Antibody mutations against thiamine biosynthesis protein ThiS

The target is the bacterial protein ThiS: MQVNGQDHTHQEGLTLFGLLNQFGIAKERVAVMVNDQIYPAGQLEDVVLQPDDVIEIVKAMQGG

The starting antibody Fv, numbered sequentially along each chain, is: VH: EVQLQQSGAELVKPGASVKLSCKASGYTFTDYWMYWVKQRPGQGPEWIGEIDPENGDTKFNEKFKSKATLTVDKSSSTAYIQLSSLTSEDSAVYYCSSFGLDPNGFISGNYWGQGTTLTVSS VL: DVVMTQTPKFLLVSAGDRVTITCKASQSVGRQVAWYQQKPGQSPKLLIYYASDRHTGVPDRFTGSGYGTDFTFTISAVQAEDLAVYFCQQDNYFTSTFGGGTKLEIK

A model of the two together, with the target as the first chain:
Amino acid sequence: MQVNGQDHTHQEGLTLFGLLNQFGIAKERVAVMVNDQIYPAGQLEDVVLQPDDVIEIVKAMQGG
Amino acid sequence: EVQLQQSGAELVKPGASVKLSCKASGYTFTDYWMYWVKQRPGQGPEWIGEIDPENGDTKFNEKFKSKATLTVDKSSSTAYIQLSSLTSEDSAVYYCSSFGLDPNGFISGNYWGQGTTLTVSS
Amino acid sequence: DVVMTQTPKFLLVSAGDRVTITCKASQSVGRQVAWYQQKPGQSPKLLIYYASDRHTGVPDRFTGSGYGTDFTFTISAVQAEDLAVYFCQQDNYFTSTFGGGTKLEIK
């Protein structure tokens, strides 16, 4: 899978929140695009990631 | 109106430390990452690092990790950079900057301070 | 660290000319590239973010494109007010680096 344009090893059962924890990223301060699906800051869902997923993690204001 | 008001020019001796400030107004200080940029005449800008004012988390350019310390004071909406063990190579204009971001990560604004000139001279 | 190699360093053009500036990243940064304009004596101004998204109030003549390592910034018809230094920035969330800048002058 790719994260912000770089290859990253996928592990069976890895979730979005698991990935963010591996990077030390506070999930309240980011928006995430998994392929074409946008998850806004404050509305992230703990989805299971697939080996072919393309993930974009960006800084964002938590939804108000 | 959003403003990032930076502290005045500094003239310091080699080996000293200096603390520069960046006071934010017109937005919620803790919502936006604050980053610091060094710019010398005739050279490209250099990202020093950035701080999340909500929790104090920092990211650094490895080149500046031992040179710069980033802090915030939430009560005064002020970010600080402390530069230590100053040499003539530290003489530059220093900018603070922040991004206004929405929950989807789109930019609603990009704000820059006016810059602070630091001169390190014997 | 990601190195951003920006070319050219200097452009002298006529009003109405098309300007193309490139940045190459030493490793992929996805779409995480911004372009700034810095007029003499001023702080930088954001023009383009996420490689191609124009910031509010930026005229249509400014465009950006690219993904991964190769990024292009274009001014379709240069105006006298475009005299500035232009630079790219990558921000892959973990680190940020700037290109060396391109000084644009108009004859």
């Amino acid at each position: 899978m790719q994260v912000n344009g770089q290859d990253h090893t996928h592990q069976e059962g890895l979730t979005l929140f698991g990935l963010l924890n591996q990077f030390g990223i506070a999930k309240e301060r980011v928006a995430v695009m998994v392929n074409d699906q946008i998850y806004p800051a404050g509305q992230l869902e703990d989805v299971v990631l697939q080996p072919d997923d393309v993930i974009e993690i960006v800084k964002a204001m938590q939804g108000g | 109106e959003v403003q990032l008001q930076q502290s005045g020019a500094e003239l310091v001796k080699p080996g000293a430390s200096v603390k520069l400030s960046c006071k934010a107004s017109g937005y919620t200080f803790t919502d936006y990452w604050m980053y610091w940029v060094k710019q010398r005449p005739g050279q490209g800008p250099e990202w020093i690092g950035e701080i999340d004012p909500e929790n104090g988390d920092t990211k650094f350019n490895e080149k500046f990790k031992s040179k710069a310390t980033l802090t915030v004071d939430k009560s005064s909406s002020t970010a600080y950079i402390q530069l230590s063990s100053l040499t003539s190579e530290d003489s530059a204009v220093y900018y603070c900057s922040s991004f206004g971001l929405d929950p989807n990560g789109f930019i609603s604004g990009n704000y820059w301070g006016q810059g602070t000139t630091l001169t390190v001279s014997s | 660290d990601v190195v951003m190699t920006q070319t050219p360093k200097f452009l002298l053009v006529s009003a109405g000319d098309r300007v193309t500036i490139t940045c190459k990243a030493s490793q992929s940064v996805g779409r995480q590239v911004a372009w700034y304009q810095q007029k003499p004596g001023q702080s930088p101004k954001l023009l383009i973010y996420y490689a191609s998204d124009r910031h509010t109030g930026v005229p249509d003549r400014f465009t950006g494109s690219g993904y991964g390592t190769d990024f292009t910034f274009t001014i379709s018809a240069v105006q006298a007010e475009d005299l500035a230094v232009y630079f790219c920035q990558q921000d892959n969330y973990f680190t940020s680096t700037f290109g060396g800048g391109t000084k644009l002058e108009i004859k």

All structures and effects on binding described here are computed predictions, not laboratory measurements.

Q: What happens when heavy Asp102, in CDR-H3, is mutated to Arg?

A: The design ranks worse than the start, which remains the running best. Asp102 forms a backbone-to-backbone hydrogen bond with target Met61, whereas Arg only grazes target Met61 and Gly64. Next door, heavy Pro103 loses its backbone bond to target Ala41, suggesting that the long, positive side chain unsettles the loop.

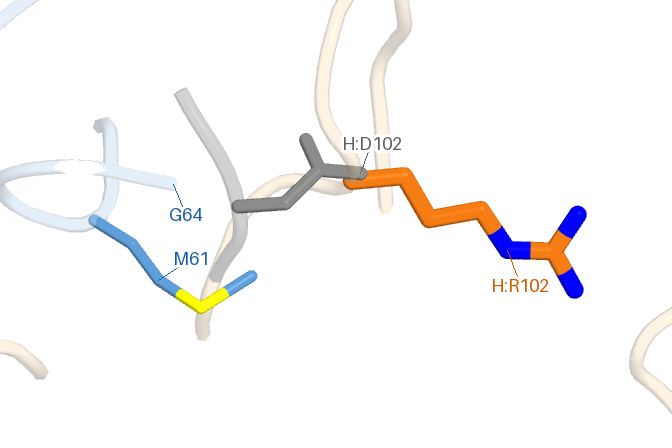
Heavy Asp102 (gray) to Arg (orange), with target Met61 and Gly64 in blue. Here and below, any dashes link polar atoms that lie close in one sampled model; the discussion ignores those that don't recur across predictions.

Q: How does heavy Pro53 to Trp, in CDR-H2, fare?

A: The predicted effect is positive, and this design becomes the running best. Neither residue makes steady contact with the target. Elsewhere, light Arg31 gains a salt bridge to target Glu56, while light Gln32 loses its hydrogen bond to that residue. The benefit may be indirect, but the contacts do not show how it arises.

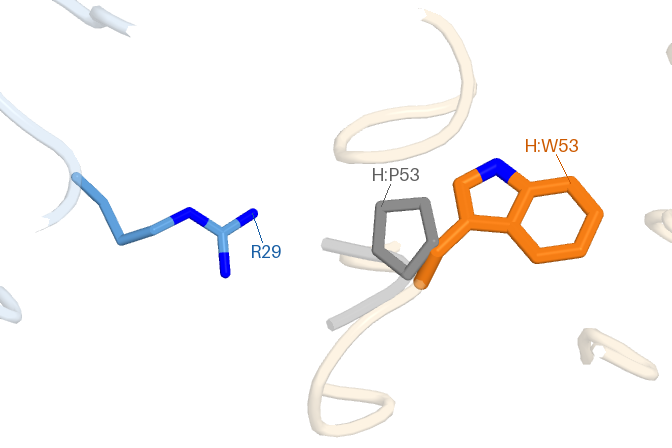
Heavy Pro53 to Trp, shown with target Arg29.

Q: What is the effect of heavy Asp102 to Asn?

A: The modelled interaction gets much weaker, so Asp stays. Asn is similar in size but uncharged, and it loses the backbone bond to target Met61. Heavy Leu101, Pro103 and Asn104 also lose contacts with target Lys59, Ala41 and Pro40, respectively. The acidic side chain may help hold the loop's backbone in place.

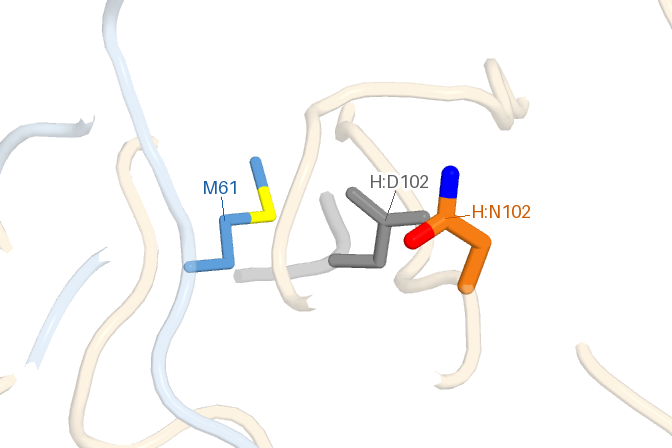
Heavy Asp102 to Asn, shown with target Met61.

Q: How does light Gly30 to Ser, in CDR-L1, compare with the running best?

A: It outperforms in silico and is carried forward. Gly lightly brushes target Asn4 and Gly5, and Ser extends that reach to target Glu56. Nearby, light Gln32 gains a hydrogen bond to target Asn4, though some packing is lost elsewhere. A small hydroxyl side chain plausibly suits this polar patch and may steady the loop.

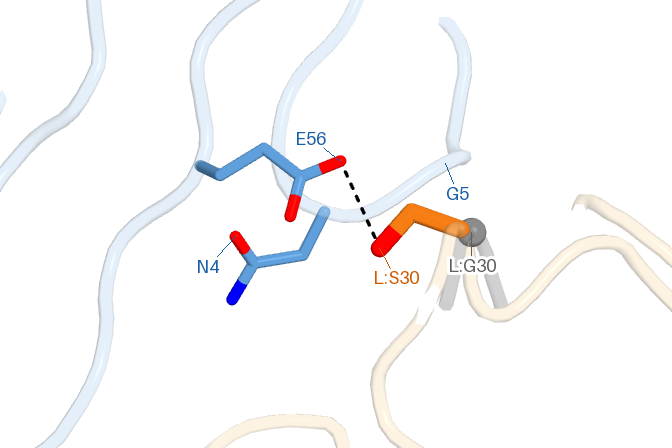
Light Gly30 to Ser, with target Asn4, Gly5 and Glu56.

Q: In the same loop, what does light Gln32 to Leu do?

A: The modelled interaction gets stronger, and Leu joins the running best. The hydrogen bond to target Asn4 gives way to packing against that residue. Light Ser30 and Arg31 now rest against target Glu56, and heavy Asn104 against target Ile38. A closer overall fit seems to outweigh the lost bond.

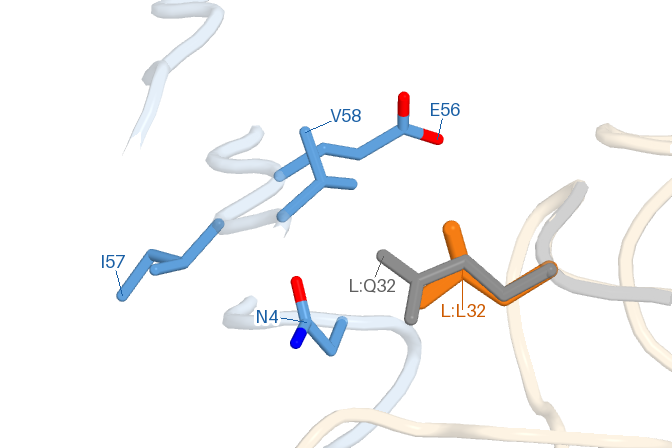
Light Gln32 to Leu, with target Asn4, Glu56, Ile57 and Val58.

Q: What follows from mutating heavy Pro103, in CDR-H3, to Gly?

A: The design ranks worse and is set aside. Pro lies against target Met61 and Gln62 and makes a backbone hydrogen bond with target Ala41. Gly merely skims target Pro40, and the antibody shifts on the target. Replacing a rigid ring with the most flexible residue probably costs both contact surface and loop shape.

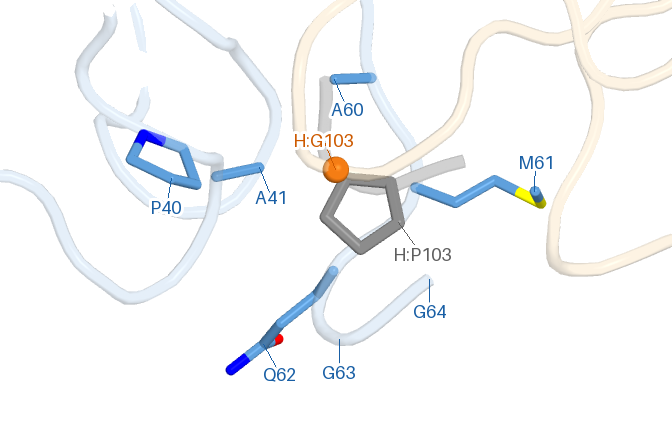
Heavy Pro103 to Gly, with target Pro40, Ala41 and Ala60 through Gly64.

Q: How does the neighboring mutation, heavy Asn104 to Lys, turn out?

A: The predicted effect is strongly negative, and Asn is retained. Asn sits against target Ile38 and Pro40, while Lys keeps only Ile38. Heavy Trp33 also loses contact with target Arg29 and Met61, although new packing appears elsewhere. A long, charged side chain may be a poor match for this nonpolar patch.

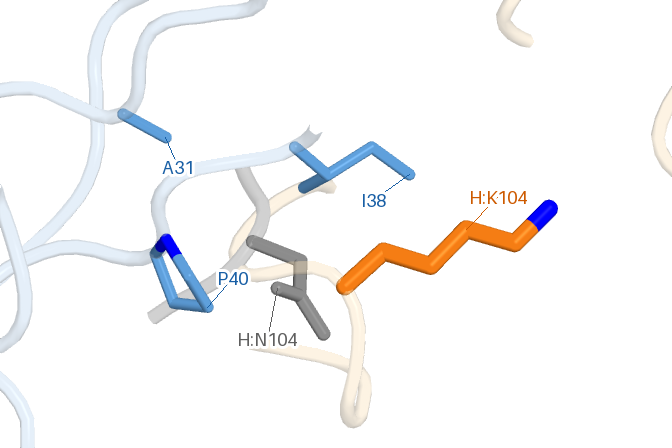
Heavy Asn104 to Lys, with target Ala31, Ile38 and Pro40.

Q: What happens with heavy Glu54 to Gly, in CDR-H2?

A: The ranking is about the same, so the running best stands. Glu forms a salt bridge with target Arg29, and Gly has no lasting target contact. The bridge appears dispensable, perhaps because heavy Asp52 also pairs with that arginine.

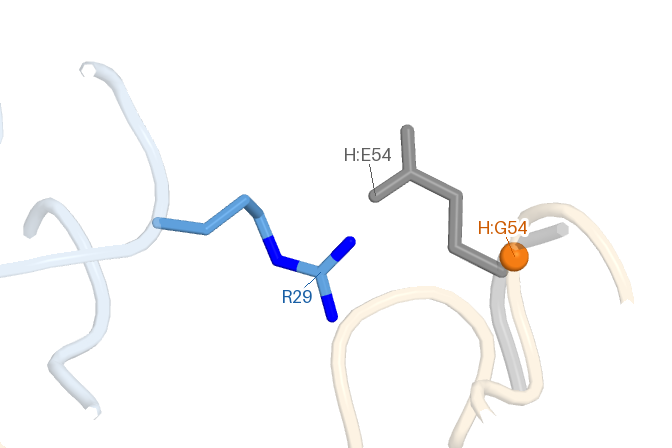
Heavy Glu54 to Gly, shown with target Arg29.

Q: How does heavy Gly109 to Ser, in CDR-H3, perform?

A: It underperforms in silico and is dropped. Neither residue steadily touches the target. Heavy Trp33 loses contact with target Met61, but light Asp91 gains a salt bridge to target Lys59, so the contacts offer no clear explanation. Gly may allow a backbone shape that Ser disfavors.

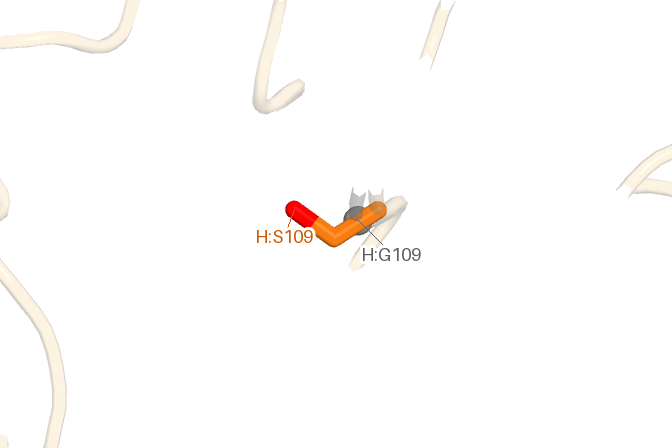
Heavy Gly109 to Ser, with no target residue near enough to draw.

Q: What does heavy Asp31 to Met, in CDR-H1, do?

A: The predicted effect is neutral, and Asp stays. Both residues lie against target Met61, but the backbone hydrogen bond to target Arg29 disappears with the mutation. Neither that bond nor the negative charge seems essential here.

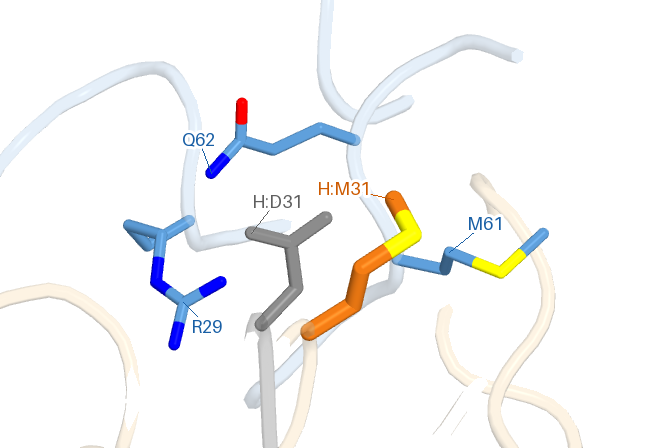
Heavy Asp31 to Met, with target Arg29, Met61 and Gln62.

Q: What comes of heavy Asp57 to Asn, in CDR-H2?

A: The modelled interaction is essentially unchanged, and the mutation is not kept. Neither side chain engages the target consistently, and no other contacts change, which likely explains why removing this charge matters little.

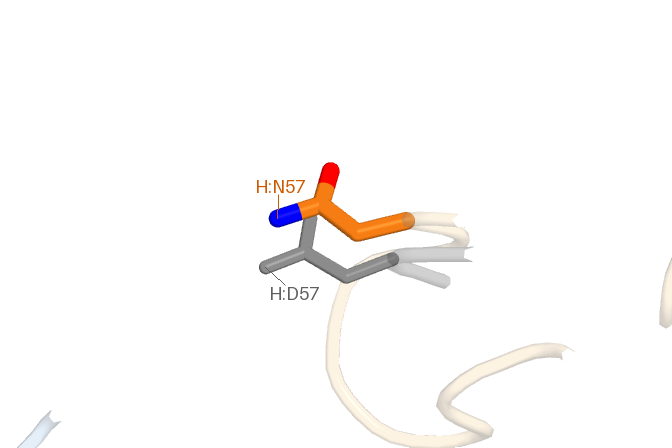
Heavy Asp57 to Asn, with no target residue within drawing range.

Q: How does heavy Asn104 to Leu fare?

A: It ranks about level with the running best, which keeps Asn. Leu holds on to target Pro40 but loses target Ile38. Since an uncharged replacement is tolerated, the setback with Lys more likely reflects its charge or length than a need for the amide of Asn.

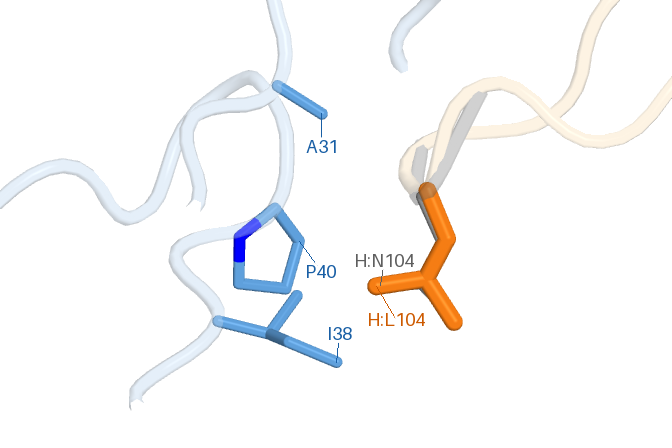
Heavy Asn104 to Leu, with target Ala31, Ile38 and Pro40.

Q: What is the effect of light Tyr50 to Lys, in CDR-L2?

A: The design ranks far worse and is discarded. Tyr rests on target Val58, whereas Lys contacts target Met33 instead. Some new contacts form, but heavy Trp33 and Glu54 both lose their hold on target Arg29. An aromatic ring probably covers the nonpolar valine better than a flexible, charged chain can.

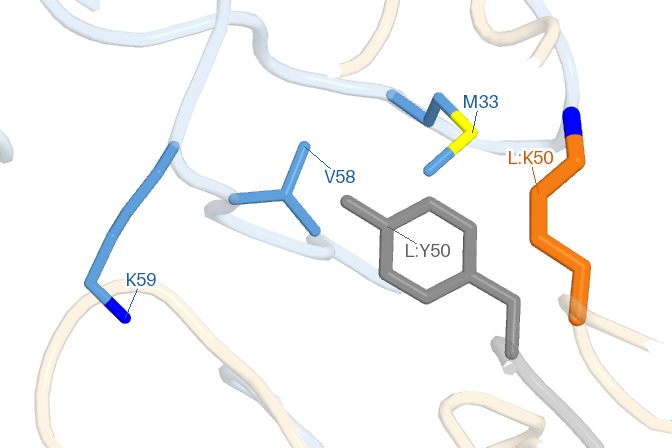
Light Tyr50 to Lys, with target Met33, Val58 and Lys59.

Q: What happens when heavy Asp102 is mutated to Tyr?

A: The design underperforms in silico by a wide margin, so Asp remains. Tyr has no stable target contact, and target Met61 loses both the backbone bond and its packing with heavy Asp31 and Trp33. Arg, Asn and Tyr all remove the negative charge and all lose that bond, supporting the inference that Asp organizes the loop.

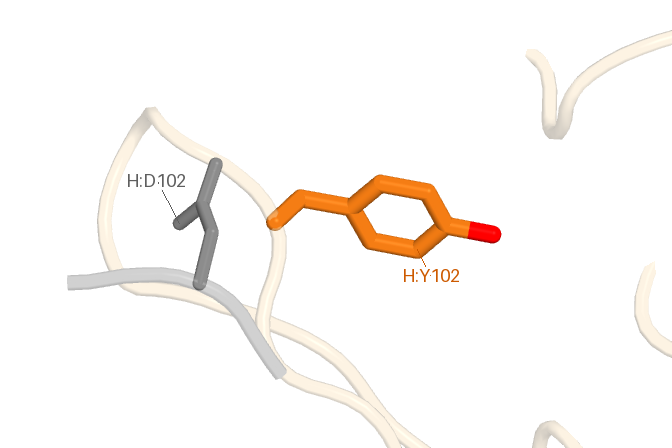
Heavy Asp102 to Tyr, with the old binder laid onto the new pose and no target residue near enough to draw.

Q: How does heavy Trp33 to Tyr, in CDR-H1, compare?

A: Predicted binding hardly changes, and Trp stays. Trp spans target Arg29, Lys59 and Met61, while the smaller Tyr keeps only Lys59. Heavy Glu54 also loses its salt bridge to target Arg29. An aromatic ring against the target lysine may be enough here.

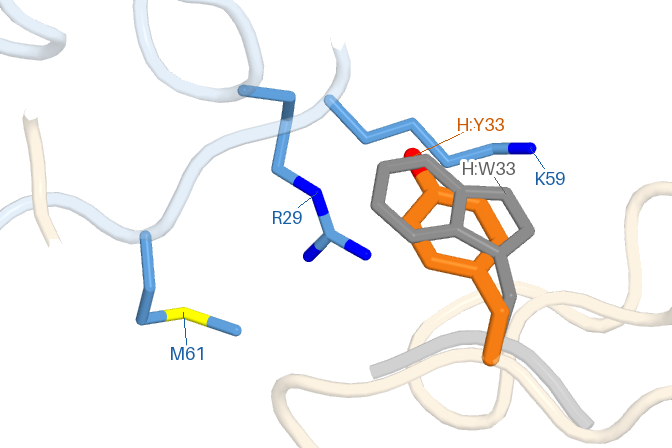
Heavy Trp33 to Tyr, with target Arg29, Lys59 and Met61.

The best design overall combines heavy Pro53 to Trp, light Gly30 to Ser and light Gln32 to Leu. It ranks far better than the start, and its interface is predicted with confidence.

Its sequence is: VH: EVQLQQSGAELVKPGASVKLSCKASGYTFTDYWMYWVKQRPGQGPEWIGEIDWENGDTKFNEKFKSKATLTVDKSSSTAYIQLSSLTSEDSAVYYCSSFGLDPNGFISGNYWGQGTTLTVSS VL: DVVMTQTPKFLLVSAGDRVTITCKASQSVSRLVAWYQQKPGQSPKLLIYYASDRHTGVPDRFTGSGYGTDFTFTISAVQAEDLAVYFCQQDNYFTSTFGGGTKLEIK

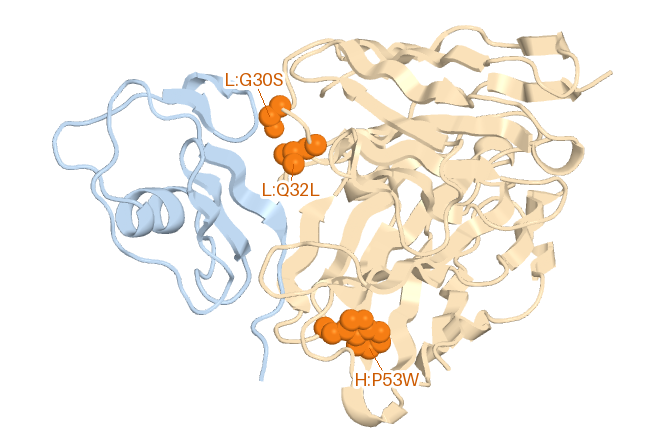
The final complex, with the target pale blue, the binder pale orange and the mutated side chains as orange spheres.

Against ThiS, the predictions favor a CDR-H3 that bonds through its backbone to target Met61 and Ala41, with acidic Asp at heavy 102 and rigid Pro at heavy 103. They also favor Gly at heavy 109 and an uncharged residue, Asn or Leu, at heavy 104 beside target Pro40. Trp is preferred to Pro at heavy 53, apparently for indirect reasons.

On the light chain, the predictions favor aromatic Tyr50 against target Val58, Leu32 against target Asn4, and small, polar Ser30, which in the final model hydrogen-bonds to target Glu56 alongside the salt bridge from light Arg31. Heavy Glu50 and Asp52 pair with target Lys59 and Arg29, and light Tyr93 and Phe94 cover a nonpolar patch around target Ile25 and Phe23, though no mutation tests these positions.

Heavy 31, 33, 54 and 57 each tolerate the replacement tried, without predicted gain. The changes to avoid, by these predictions, are replacing heavy Asp102, loosening heavy 103 with Gly, putting Ser at heavy 109, and placing Lys against nonpolar target surface at heavy 104 or light 50.